The target is a sulfurtransferase TusA family protein from Thermoprotei.

Target sequence: MSSEKKRFTIDLEKEAVTCGGVVAAILTNLKRVKPGEELYVKAGEDQIKELNEILDLLNRHEIIKIITKYSDREYILMRLK

Starting antibody Fv, with heavy (H:) and light (L:) chains each numbered sequentially: VH: QVQLVQSGAEVKKPGSSVKVSCKASGGTFNILDASWVRQAPGQGLEWMGWIDLGFGLTNYAQKFQGRVIITADESSNTAYMELNSLKSEDTAVYYCAKGKAIKFGGLFLPDNEALTIWGQGTMVTVSS VL: DIVLTQTPLSLPVSLGDQASISCRSSQSLLTSNGITYLHWYLQKPGQSPKLLIYKVSNRFSGVPDRFSGSGSGTDFTLKISRVEAEDLGVYFCSQTTSFYLVTFGAGTKLELK

In silico complex, binder last:
Amino acid sequence: MSSEKKRFTIDLEKEAVTCGGVVAAILTNLKRVKPGEELYVKAGEDQIKELNEILDLLNRHEIIKIITKYSDREYILMRLK
Amino acid sequence: QVQLVQSGAEVKKPGSSVKVSCKASGGTFNILDASWVRQAPGQGLEWMGWIDLGFGLTNYAQKFQGRVIITADESSNTAYMELNSLKSEDTAVYYCAKGKAIKFGGLFLPDNEALTIWGQGTMVTVSS
Amino acid sequence: DIVLTQTPLSLPVSLGDQASISCRSSQSLLTSNGITYLHWYLQKPGQSPKLLIYKVSNRFSGVPDRFSGSGSGTDFTLKISRVEAEDLGVYFCSQTTSFYLVTFGAGTKLELK
């Protein structure tokens, strides 16, 4: 019996620059995350507003739920659909 | 080259609903996102809301929350805006518009881009 | 909600004049990636709006170099160095700081004296 949960990791300070922003980095990585799998997200202080906005939108549409909130900059999310 | 073609003008009574269509044509792409913007006669532009079919995301301006429904049909390459409980103040030209799509692993997102492609507009007149 | 305030609301000109249109935001439009998503559109009578300038200062394809945009934070300006007849119409500033929430200024009508 093996139940593996993948946890994908995003460092937004690194990835938002290369992906063209916080939103682009989140959505690009979220595409790789299957329903039931988790995404760890860490952001810089200047990314808090944009991160909160996209997470609120995704949560309201039940695309994700927040499993753990360590701070306004650090989350574990689960993809729902 | 790429065009957004909207349905024709409509005359409606107060309390009814209207559904405006916006079909993408010309060039090779599917409509996966659209914004709706309206303009009352002699007035400015007013953003109503937006849809992205890649993730099933919608968002509406607070003023229209509860009255507007924005949908799209990927198979017909068409977006729709439905406005319910019409009032005379809803008399306006309704535009669909989209930004240049940015592709991220199969997603098309208006990643904070300007609206570069606009439909021709649909006049909706609400009168008794 | 981000409010964009345009001034003036009406700008009478003669052909060949320099024109300057202001757009002020109720809050800073700077994002975490250092990009400011402030845009300018022109709407001629009976037409749909058309993009002129995106991200403060970038001219859209086909836009003449007599159009220039500038500004930062909350204060932005569109300038036309020598107004031509084809430039008449209503100019709107717009912001897309949050990709799913767009606002427009009230517009500035550029018209002949």
């Amino acid at each position: 019996m093996s139940s593996e949960k993948k946890r994908f990791t995003i460092d937004l300070e690194k990835e938002a620059v290369t992906c063209g922003g916080v939103v682009a980095a989140i959505l690009t990585n979220l595409k790789r995350v299957k329903p039931g799998e988790e995404l760890y997200v860490k952001a810089g202080e200047d990314q808090i507003k944009e991160l909160n906005e996209i997470l609120d939108l995704l949560n309201r549409h039940e695309i994700i739920k927040i499993i753990t909130k360590y701070s306004d900059r650090e989350y574990i999310l689960m993809r729902l659909k | 080259q790429v065009q957004l073609v909207q349905s024709g003008a409509e005359v409606k009574k107060p309390g009814s609903s209207v559904k405006v269509s916006c079909k993408a044509s010309g060039g090779t792409f599917n409509i996966l996102d659209a914004s709706w913007v309206r303009q009352a006669p002699g007035q400015g532009l007013e953003w109503m809301g937006w849809i992205d079919l890649g993730f099933g995301l919608t968002n509406y301006a607070q003023k229209f929350q509860g009255r507007v429904i924005i949908t799209a049909d990927e198979s017909s390459n068409t977006a729709y805006m439905e406005l319910n409980s019409l009032k005379s103040e809803d008399t306006a030209v309704y535009y669909c518009a989209k930004g240049k799509a940015i592709k991220f692993g199969g997603l098309f997102l208006p990643d904070n881009e300007a609206l570069t492609i606009w439909g021709q507009g649909t006049m909706v007149t609400v009168s008794s | 909600d981000i409010v964009l305030t345009q001034t003036p609301l009406s700008l009478p000109v003669s052909l060949g004049d320099q024109a300057s249109i202001s757009c002020r935001s109720s809050q800073s439009l700077l994002t975490s990636n250092g990009i400011t998503y402030l845009h300018w559109y022109l709407q001629k009578p009976g037409q749909s709006p058309k993009l002129l300038i995106y991200k403060v200062s970038n001219r859209f394809s086909g836009v003449p170099d007599r159009f220039s945009g500038s500004g930062s934070g909350t204060d932005f300006t569109l300038k036309i160095s020598r107004v031509e007849a084809e430039d008449l119409g209503v100019y709107f500033c717009s912001q897309t700081t949050s990709f799913y929430l767009v606002t427009f200024g009230a517009g500035t009508k550029l018209e002949l004296k």

All structures and effects on binding described here are computed, not measured.

## Step 1: H:Leu57 and L:Thr31

Would changing H:Leu57 to Trp and L:Thr31 to Tyr improve predicted binding over the starting design?

No, a predicted setback. H:Leu57 nestles among target Leu57, Leu58, His61 and Ile63, while L:Thr31 only grazes target Glu50. The variant cannot be placed reliably. Tryptophan may be too bulky for that largely hydrophobic patch, though either edit could be responsible.

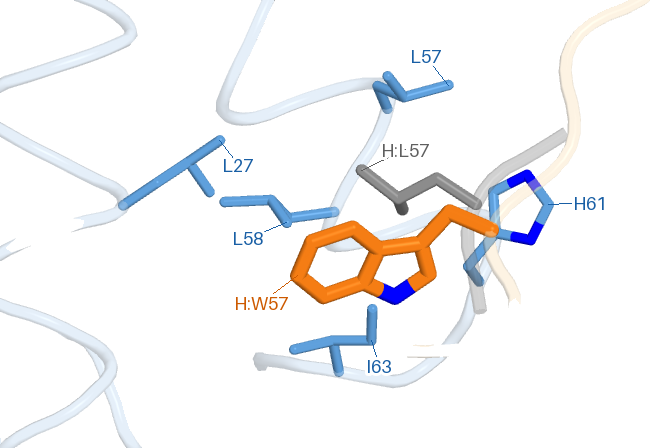
H:Leu57 to Trp, laid onto the earlier pose near target Leu57, Leu58, His61 and Ile63, with the old side chain gray, the new one orange and target residues blue. Throughout, dashed lines are the polar contacts of just the one model drawn; the text follows the consensus of the predictions, so the two can differ.

## Step 2: H:Phe55 and H:Asn59

Assume H:Phe55 to Val and H:Asn59 to Phe are introduced. Is binding predicted to drop?

Yes, it is predicted to drop. H:Phe55 rests against target Leu27, Leu30 and Ile63, and H:Asn59 touches target Leu57 and hydrogen-bonds to target Arg60. No trustworthy pose emerges for the variant. Valine has less reach and phenylalanine cannot make that hydrogen bond, so both edits are plausible causes.

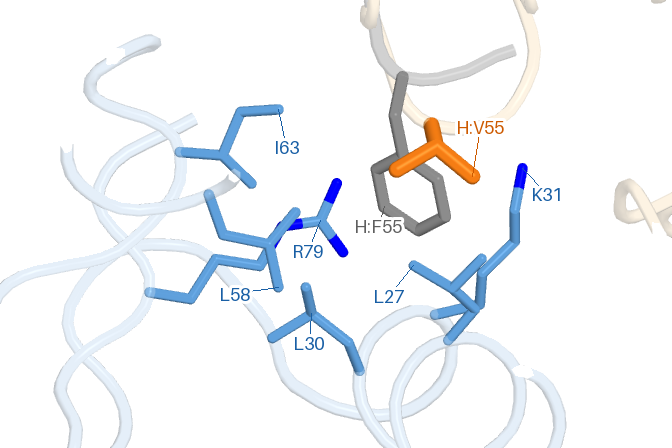
H:Phe55 to Val, with target Leu27, Leu30, Lys31 and Ile63.

## Step 3: H:Thr58 and H:Phe104

What do H:Thr58 to Lys and H:Phe104 to Trp mean for target engagement?

Probably no change. H:Lys58 keeps the hydrogen bond to target His61, which comes from the backbone and needs no particular side chain. The larger ring at H:104 still meets target Cys19 and Thr28, exchanging Ala24 for Thr18. H:Phe55 gains contact with target Lys31, while H:Gly56 loses its backbone bond to His61. The starting design remains the current lead.

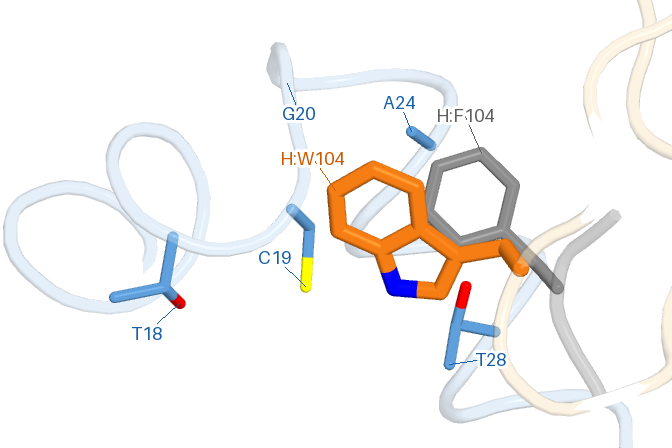
H:Phe104 to Trp, with target Thr18, Cys19, Ala24 and Thr28.

## Step 4: L:Ser32

Would swapping the current lead for the L:Ser32 to Phe variant improve predicted binding?

No, the model counts it a setback. This CDR-L1 serine lies against target Asp46 and Gln47 and hydrogen-bonds to target Glu50 through both backbone and side chain. With phenylalanine, the binding position becomes uncertain. A large nonpolar ring probably fits poorly in a close, polar spot.

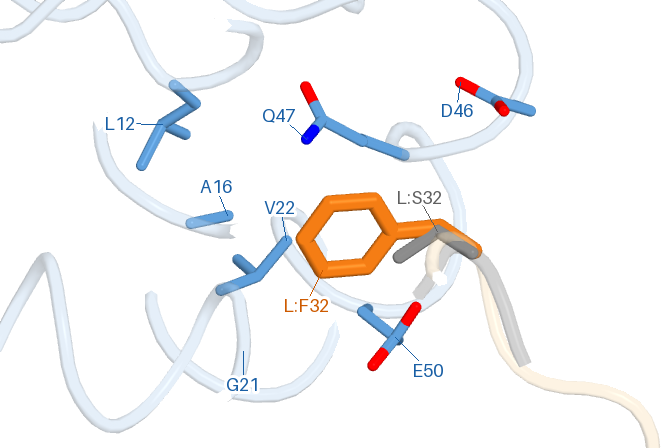
L:Ser32 to Phe, laid onto the earlier pose near target Asp46, Gln47 and Glu50.

## Step 5: H:Asn59

Suppose the edit is H:Asn59 to Ala. Is binding predicted to drop?

Yes, a drop is predicted. Alanine lacks the amide that bonds to target Arg60 and offers less surface to target Leu57, and the model finds no dependable pose. Since a small residue is unlikely to clash, the loss probably reflects what asparagine supplies.

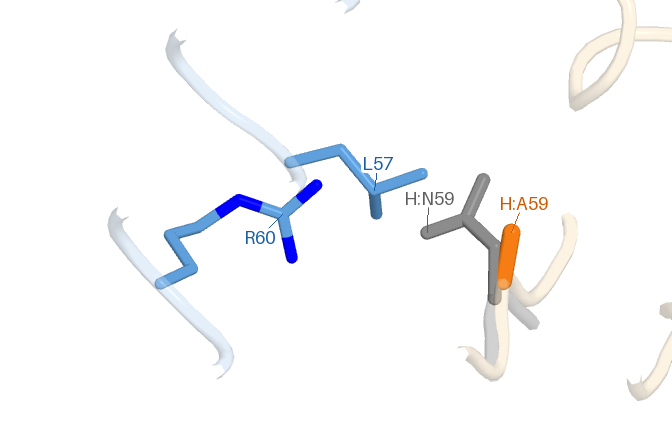
H:Asn59 to Ala, with target Leu57 and Arg60.

## Step 6: H:Asn59

How is H:Asn59 to Met expected to affect target engagement?

It probably weakens engagement, and again the pose is unresolved. Methionine could in principle cover target Leu57, but it is a poor hydrogen-bond partner for target Arg60. Taken with alanine, this suggests that the position needs its polar group more than hydrophobic bulk.

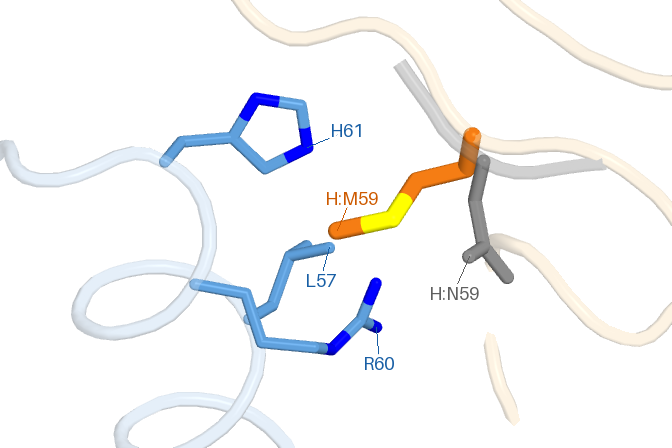
H:Asn59 to Met, laid onto the earlier pose near target Leu57, Arg60 and His61.

## Step 7: H:Glu113

Would the H:Glu113 to Arg variant be expected to bind better than the current lead?

Yes, a predicted improvement, and it becomes the current lead. Neither residue makes lasting contact with the target from this CDR-H3 position. Elsewhere, L:Asn33 gains a hydrogen bond to the backbone of target Gly20, and H:Gly56 loses its bond to target His61. The charge reversal may act through loop shape or longer-range electrostatics, but the contacts do not settle it.

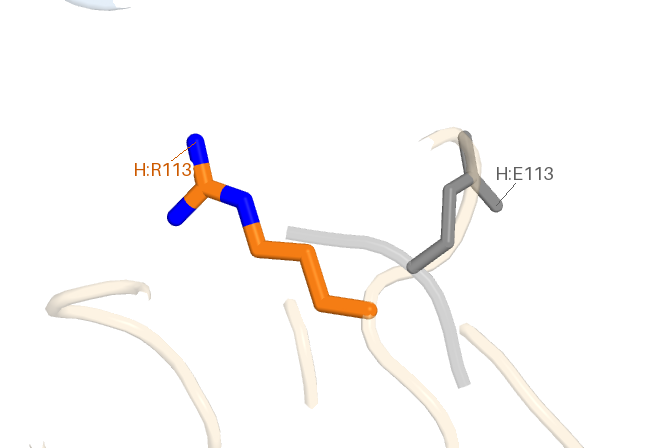
H:Glu113 to Arg, with no target residue near enough to draw.

## Step 8: H:Leu109

Assume H:Leu109 to Tyr is introduced. Is binding predicted to drop?

No, it is predicted to stay level. In the current lead, this CDR-H3 leucine touches target Ala24, whereas tyrosine finds no stable partner. L:Tyr100 also loses its hydrogen bond to the backbone of target Glu53. Both contacts appear dispensable in this setting, and leucine stays.

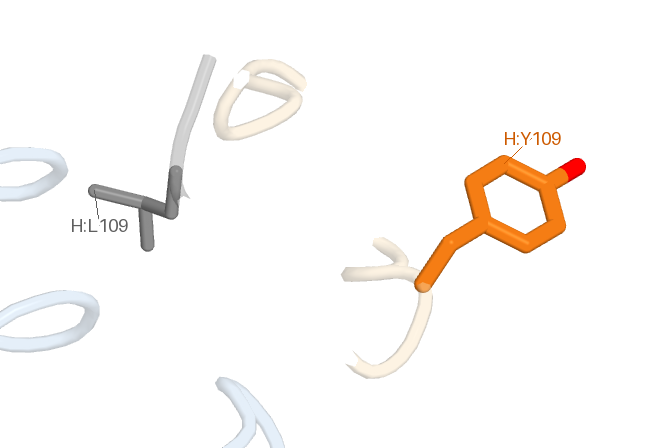
H:Leu109 to Tyr, with the old binder laid onto the new pose and no target residue near enough to draw.

## Step 9: H:Phe104

What is the predicted consequence of H:Phe104 to Ile?

Probably stronger engagement, so the edit joins the current lead. Phenylalanine meets target Cys19 and Thr28, while isoleucine keeps only Thr28. Nearby, H:Leu107 gains contact with target Thr28 and Lys31, although L:Asn33 gives up its bond to target Gly20. The smaller side chain may let CDR-H3 settle better against this helix.

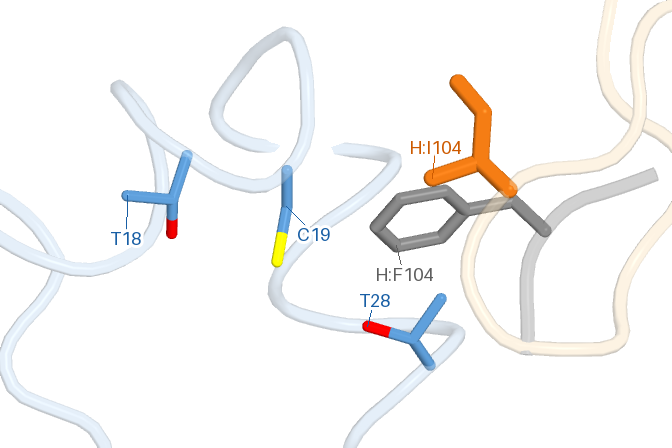
H:Phe104 to Ile, with target Thr18, Cys19 and Thr28.

## Step 10: H:Gly99 and H:Leu107

Would adding H:Gly99 to Phe and H:Leu107 to Val improve predicted binding?

Yes, an improvement in the model, and both edits enter the current lead. H:99 has no persistent target contact before or after. H:Val107 retains target Thr28 and Lys31 but loses leucine's contact with Leu27. Replacing a flexible glycine and shortening the leucine might steady CDR-H3, but the contacts show no clear cause, and neither edit can take the credit alone.

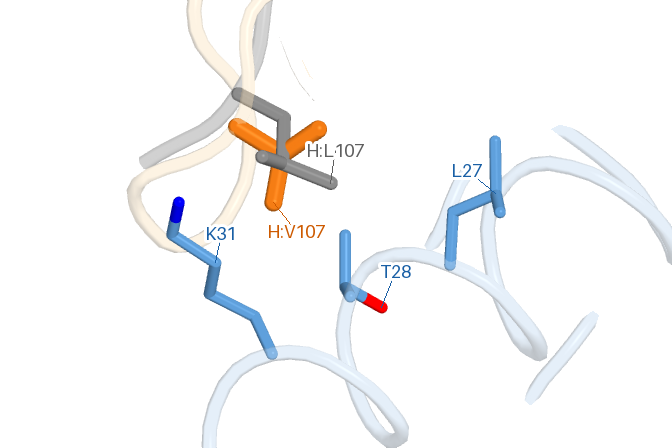
H:Leu107 to Val, with target Leu27, Thr28 and Lys31.

## Step 11: H:Leu109

Suppose H:Leu109 to Tyr is made in this current lead. Is binding predicted to drop?

Yes, it is predicted to drop sharply. Tyrosine leaves target Ala24 for Cys19 and Thr28. H:Phe55 gains target Ile63, but H:Asn59 loses its bond to target Arg60, H:Val107 loses target Lys31, and L:Ser32 loses its backbone bond to target Glu50. The same edit is neutral in step 8, so the altered CDR-H3 may now accommodate the ring only by shifting the whole interface.

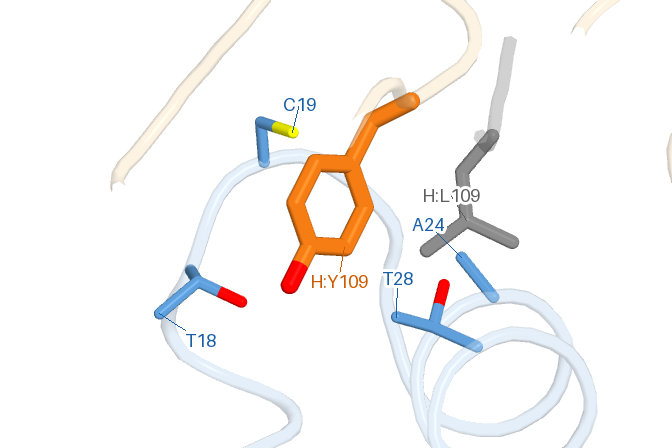
H:Leu109 to Tyr, with the old binder laid onto the new pose, near target Cys19, Ala24 and Thr28.

## Step 12: L:Asn33 and L:Tyr100

What should L:Asn33 to Asp and L:Tyr100 to Phe do to target engagement?

Probably nothing appreciable. L:Asp33 sits against target Gly21 just as asparagine does. L:Phe100 keeps target Leu57 and spreads onto Val23, Glu53 and Ile54, while H:Ile104 picks up target Thr28. The wider contact brings no predicted gain, and neither edit is kept.

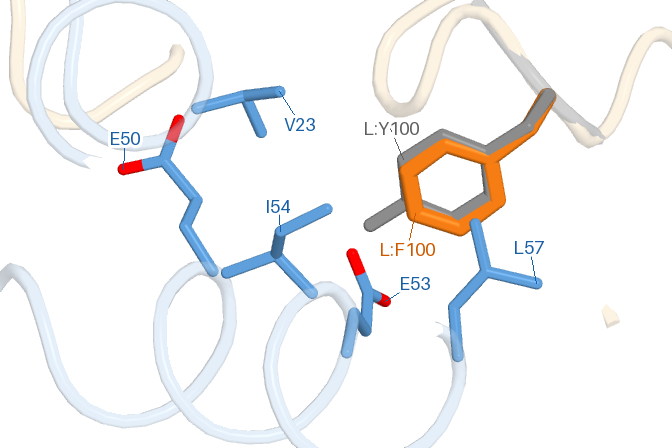
L:Tyr100 to Phe, with target Val23, Glu53, Ile54 and Leu57.

## Step 13: L:Tyr100

Would L:Tyr100 to Phe alone improve predicted binding over the current lead?

No, it is predicted to be a lateral change. Without the hydroxyl, this CDR-L3 ring still covers target Leu57 and also reaches Glu53 and Ile54. The hydroxyl therefore seems unnecessary, and L:Asn33 to Asp is unlikely to be masking a benefit in step 12. Tyrosine stays.

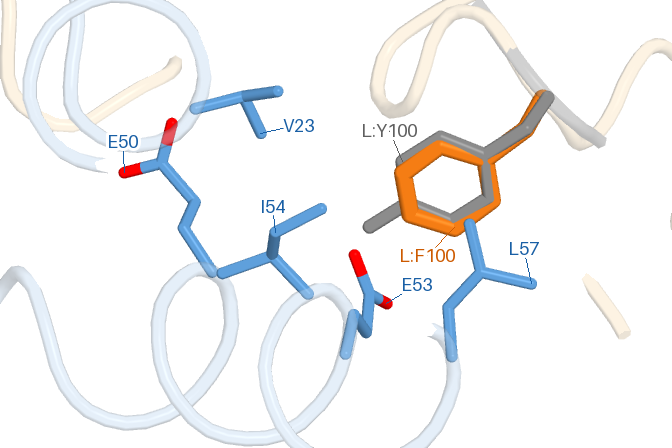
L:Tyr100 to Phe, with target Glu53, Ile54 and Leu57.

## Step 14: H:Thr58 and L:Gln27

Assume H:Thr58 to Val and L:Gln27 to Glu are introduced. Is binding predicted to drop?

No, it is predicted to hold level. Valine preserves the backbone bond to target His61 but loses the side-chain bond that threonine makes in the current lead. L:Glu27 turns a glancing contact with target Lys49 into a salt bridge. The effects may cancel or may both be small, as exposed salt bridges often are. The current lead is unchanged.

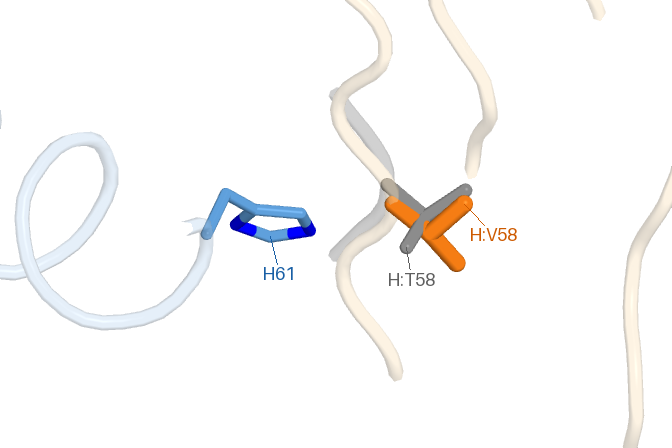
H:Thr58 to Val, with target His61.

## Step 15: L:Ser32

What is the likely consequence of L:Ser32 to Lys for target engagement?

Probably much weaker engagement. A positive charge might seem to suit target Asp46 and Glu50, yet serine's close contacts and hydrogen bonds give way to no credible pose. As with phenylalanine, the likely problem is a large side chain where a small hydroxyl fits.

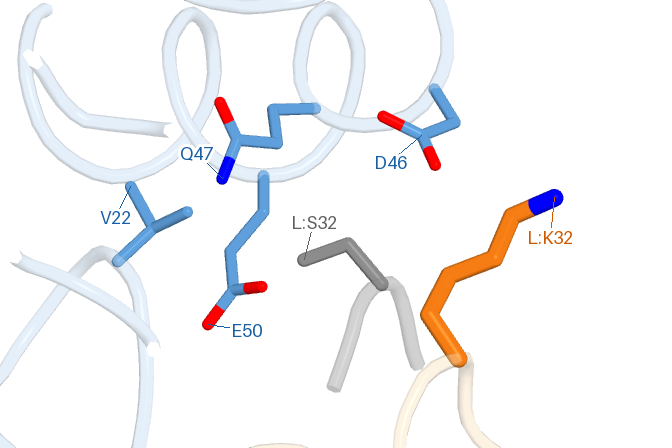
L:Ser32 to Lys, with target Asp46, Gln47 and Glu50.

## Step 16: H:Asn59 and L:Tyr100

Would a variant with H:Asn59 to Trp and L:Tyr100 to Val be expected to outdo the current lead?

No, it is a large predicted setback. Tryptophan lies against target Leu57 and Arg60 but loses the hydrogen bond to Arg60. L:Val100 only brushes target Leu57, which tyrosine covers, and H:Leu57 loses target Leu58. The result agrees with the other losses at H:59, though removing the ring at L:100 may contribute too.

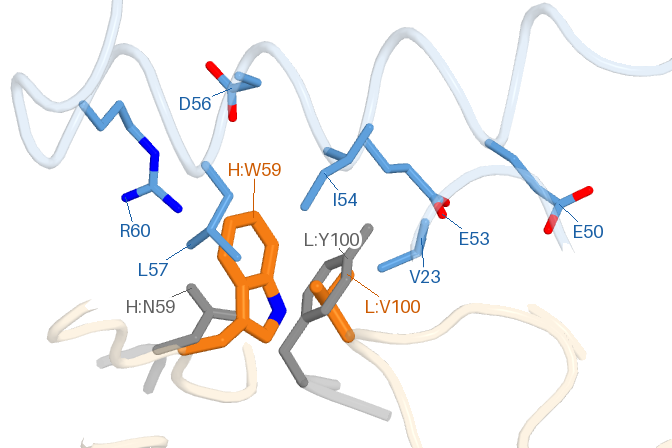
H:Asn59 to Trp and L:Tyr100 to Val, with target Glu53, Ile54, Leu57 and Arg60.

## The design and its target

The overall best design comes from step 10 and carries H:Gly99 to Phe, H:Phe104 to Ile, H:Leu107 to Val and H:Glu113 to Arg, all in CDR-H3. It is predicted to bind far better than the start, with moderate confidence in the modelled interface.

Its sequence: VH: QVQLVQSGAEVKKPGSSVKVSCKASGGTFNILDASWVRQAPGQGLEWMGWIDLGFGLTNYAQKFQGRVIITADESSNTAYMELNSLKSEDTAVYYCAKFKAIKIGGVFLPDNRALTIWGQGTMVTVSS VL: DIVLTQTPLSLPVSLGDQASISCRSSQSLLTSNGITYLHWYLQKPGQSPKLLIYKVSNRFSGVPDRFSGSGSGTDFTLKISRVEAEDLGVYFCSQTTSFYLVTFGAGTKLELK

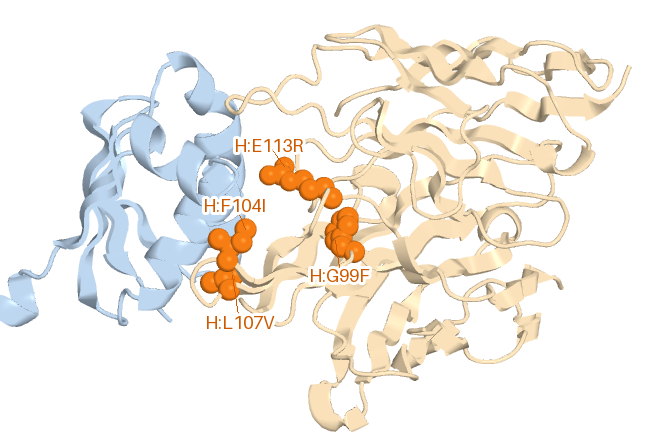
The whole final complex, with the target pale blue, the binder pale orange and side chains that differ from the start as orange spheres.

So what does this target want from a binder?

The predictions favor compact polar side chains at L:32 and H:59: serine against target Glu50 and asparagine against target Arg60. Every variant that replaces either fares worse, even when it offers a complementary charge. L:Ser98 adds a hydrogen bond to target Glu53, while H:58 bonds to target His61 through its backbone and appears tolerant of different side chains.

The modelled hydrophobic contacts center on target Leu57, which is covered by H:Trp50, H:Leu57 and L:Tyr100, where phenylalanine serves about equally well. H:Phe55 meets target Leu27, and L:Phe99 meets target Val23. Enlarging H:57 or shrinking H:55 or L:100 looks risky, though each is tested only alongside another edit.

In CDR-H3, the predictions favor modest aliphatic residues near target Ala24, Thr28 and Lys31: isoleucine at H:104, leucine at H:109 and valine at H:107, the last tested only with phenylalanine at H:99. They also favor arginine over glutamate at H:113, away from the interface. They argue against bulk at L:32, nonpolar replacements at H:59 and tyrosine at H:109 in the edited loop, and they do not reward added contacts for their own sake.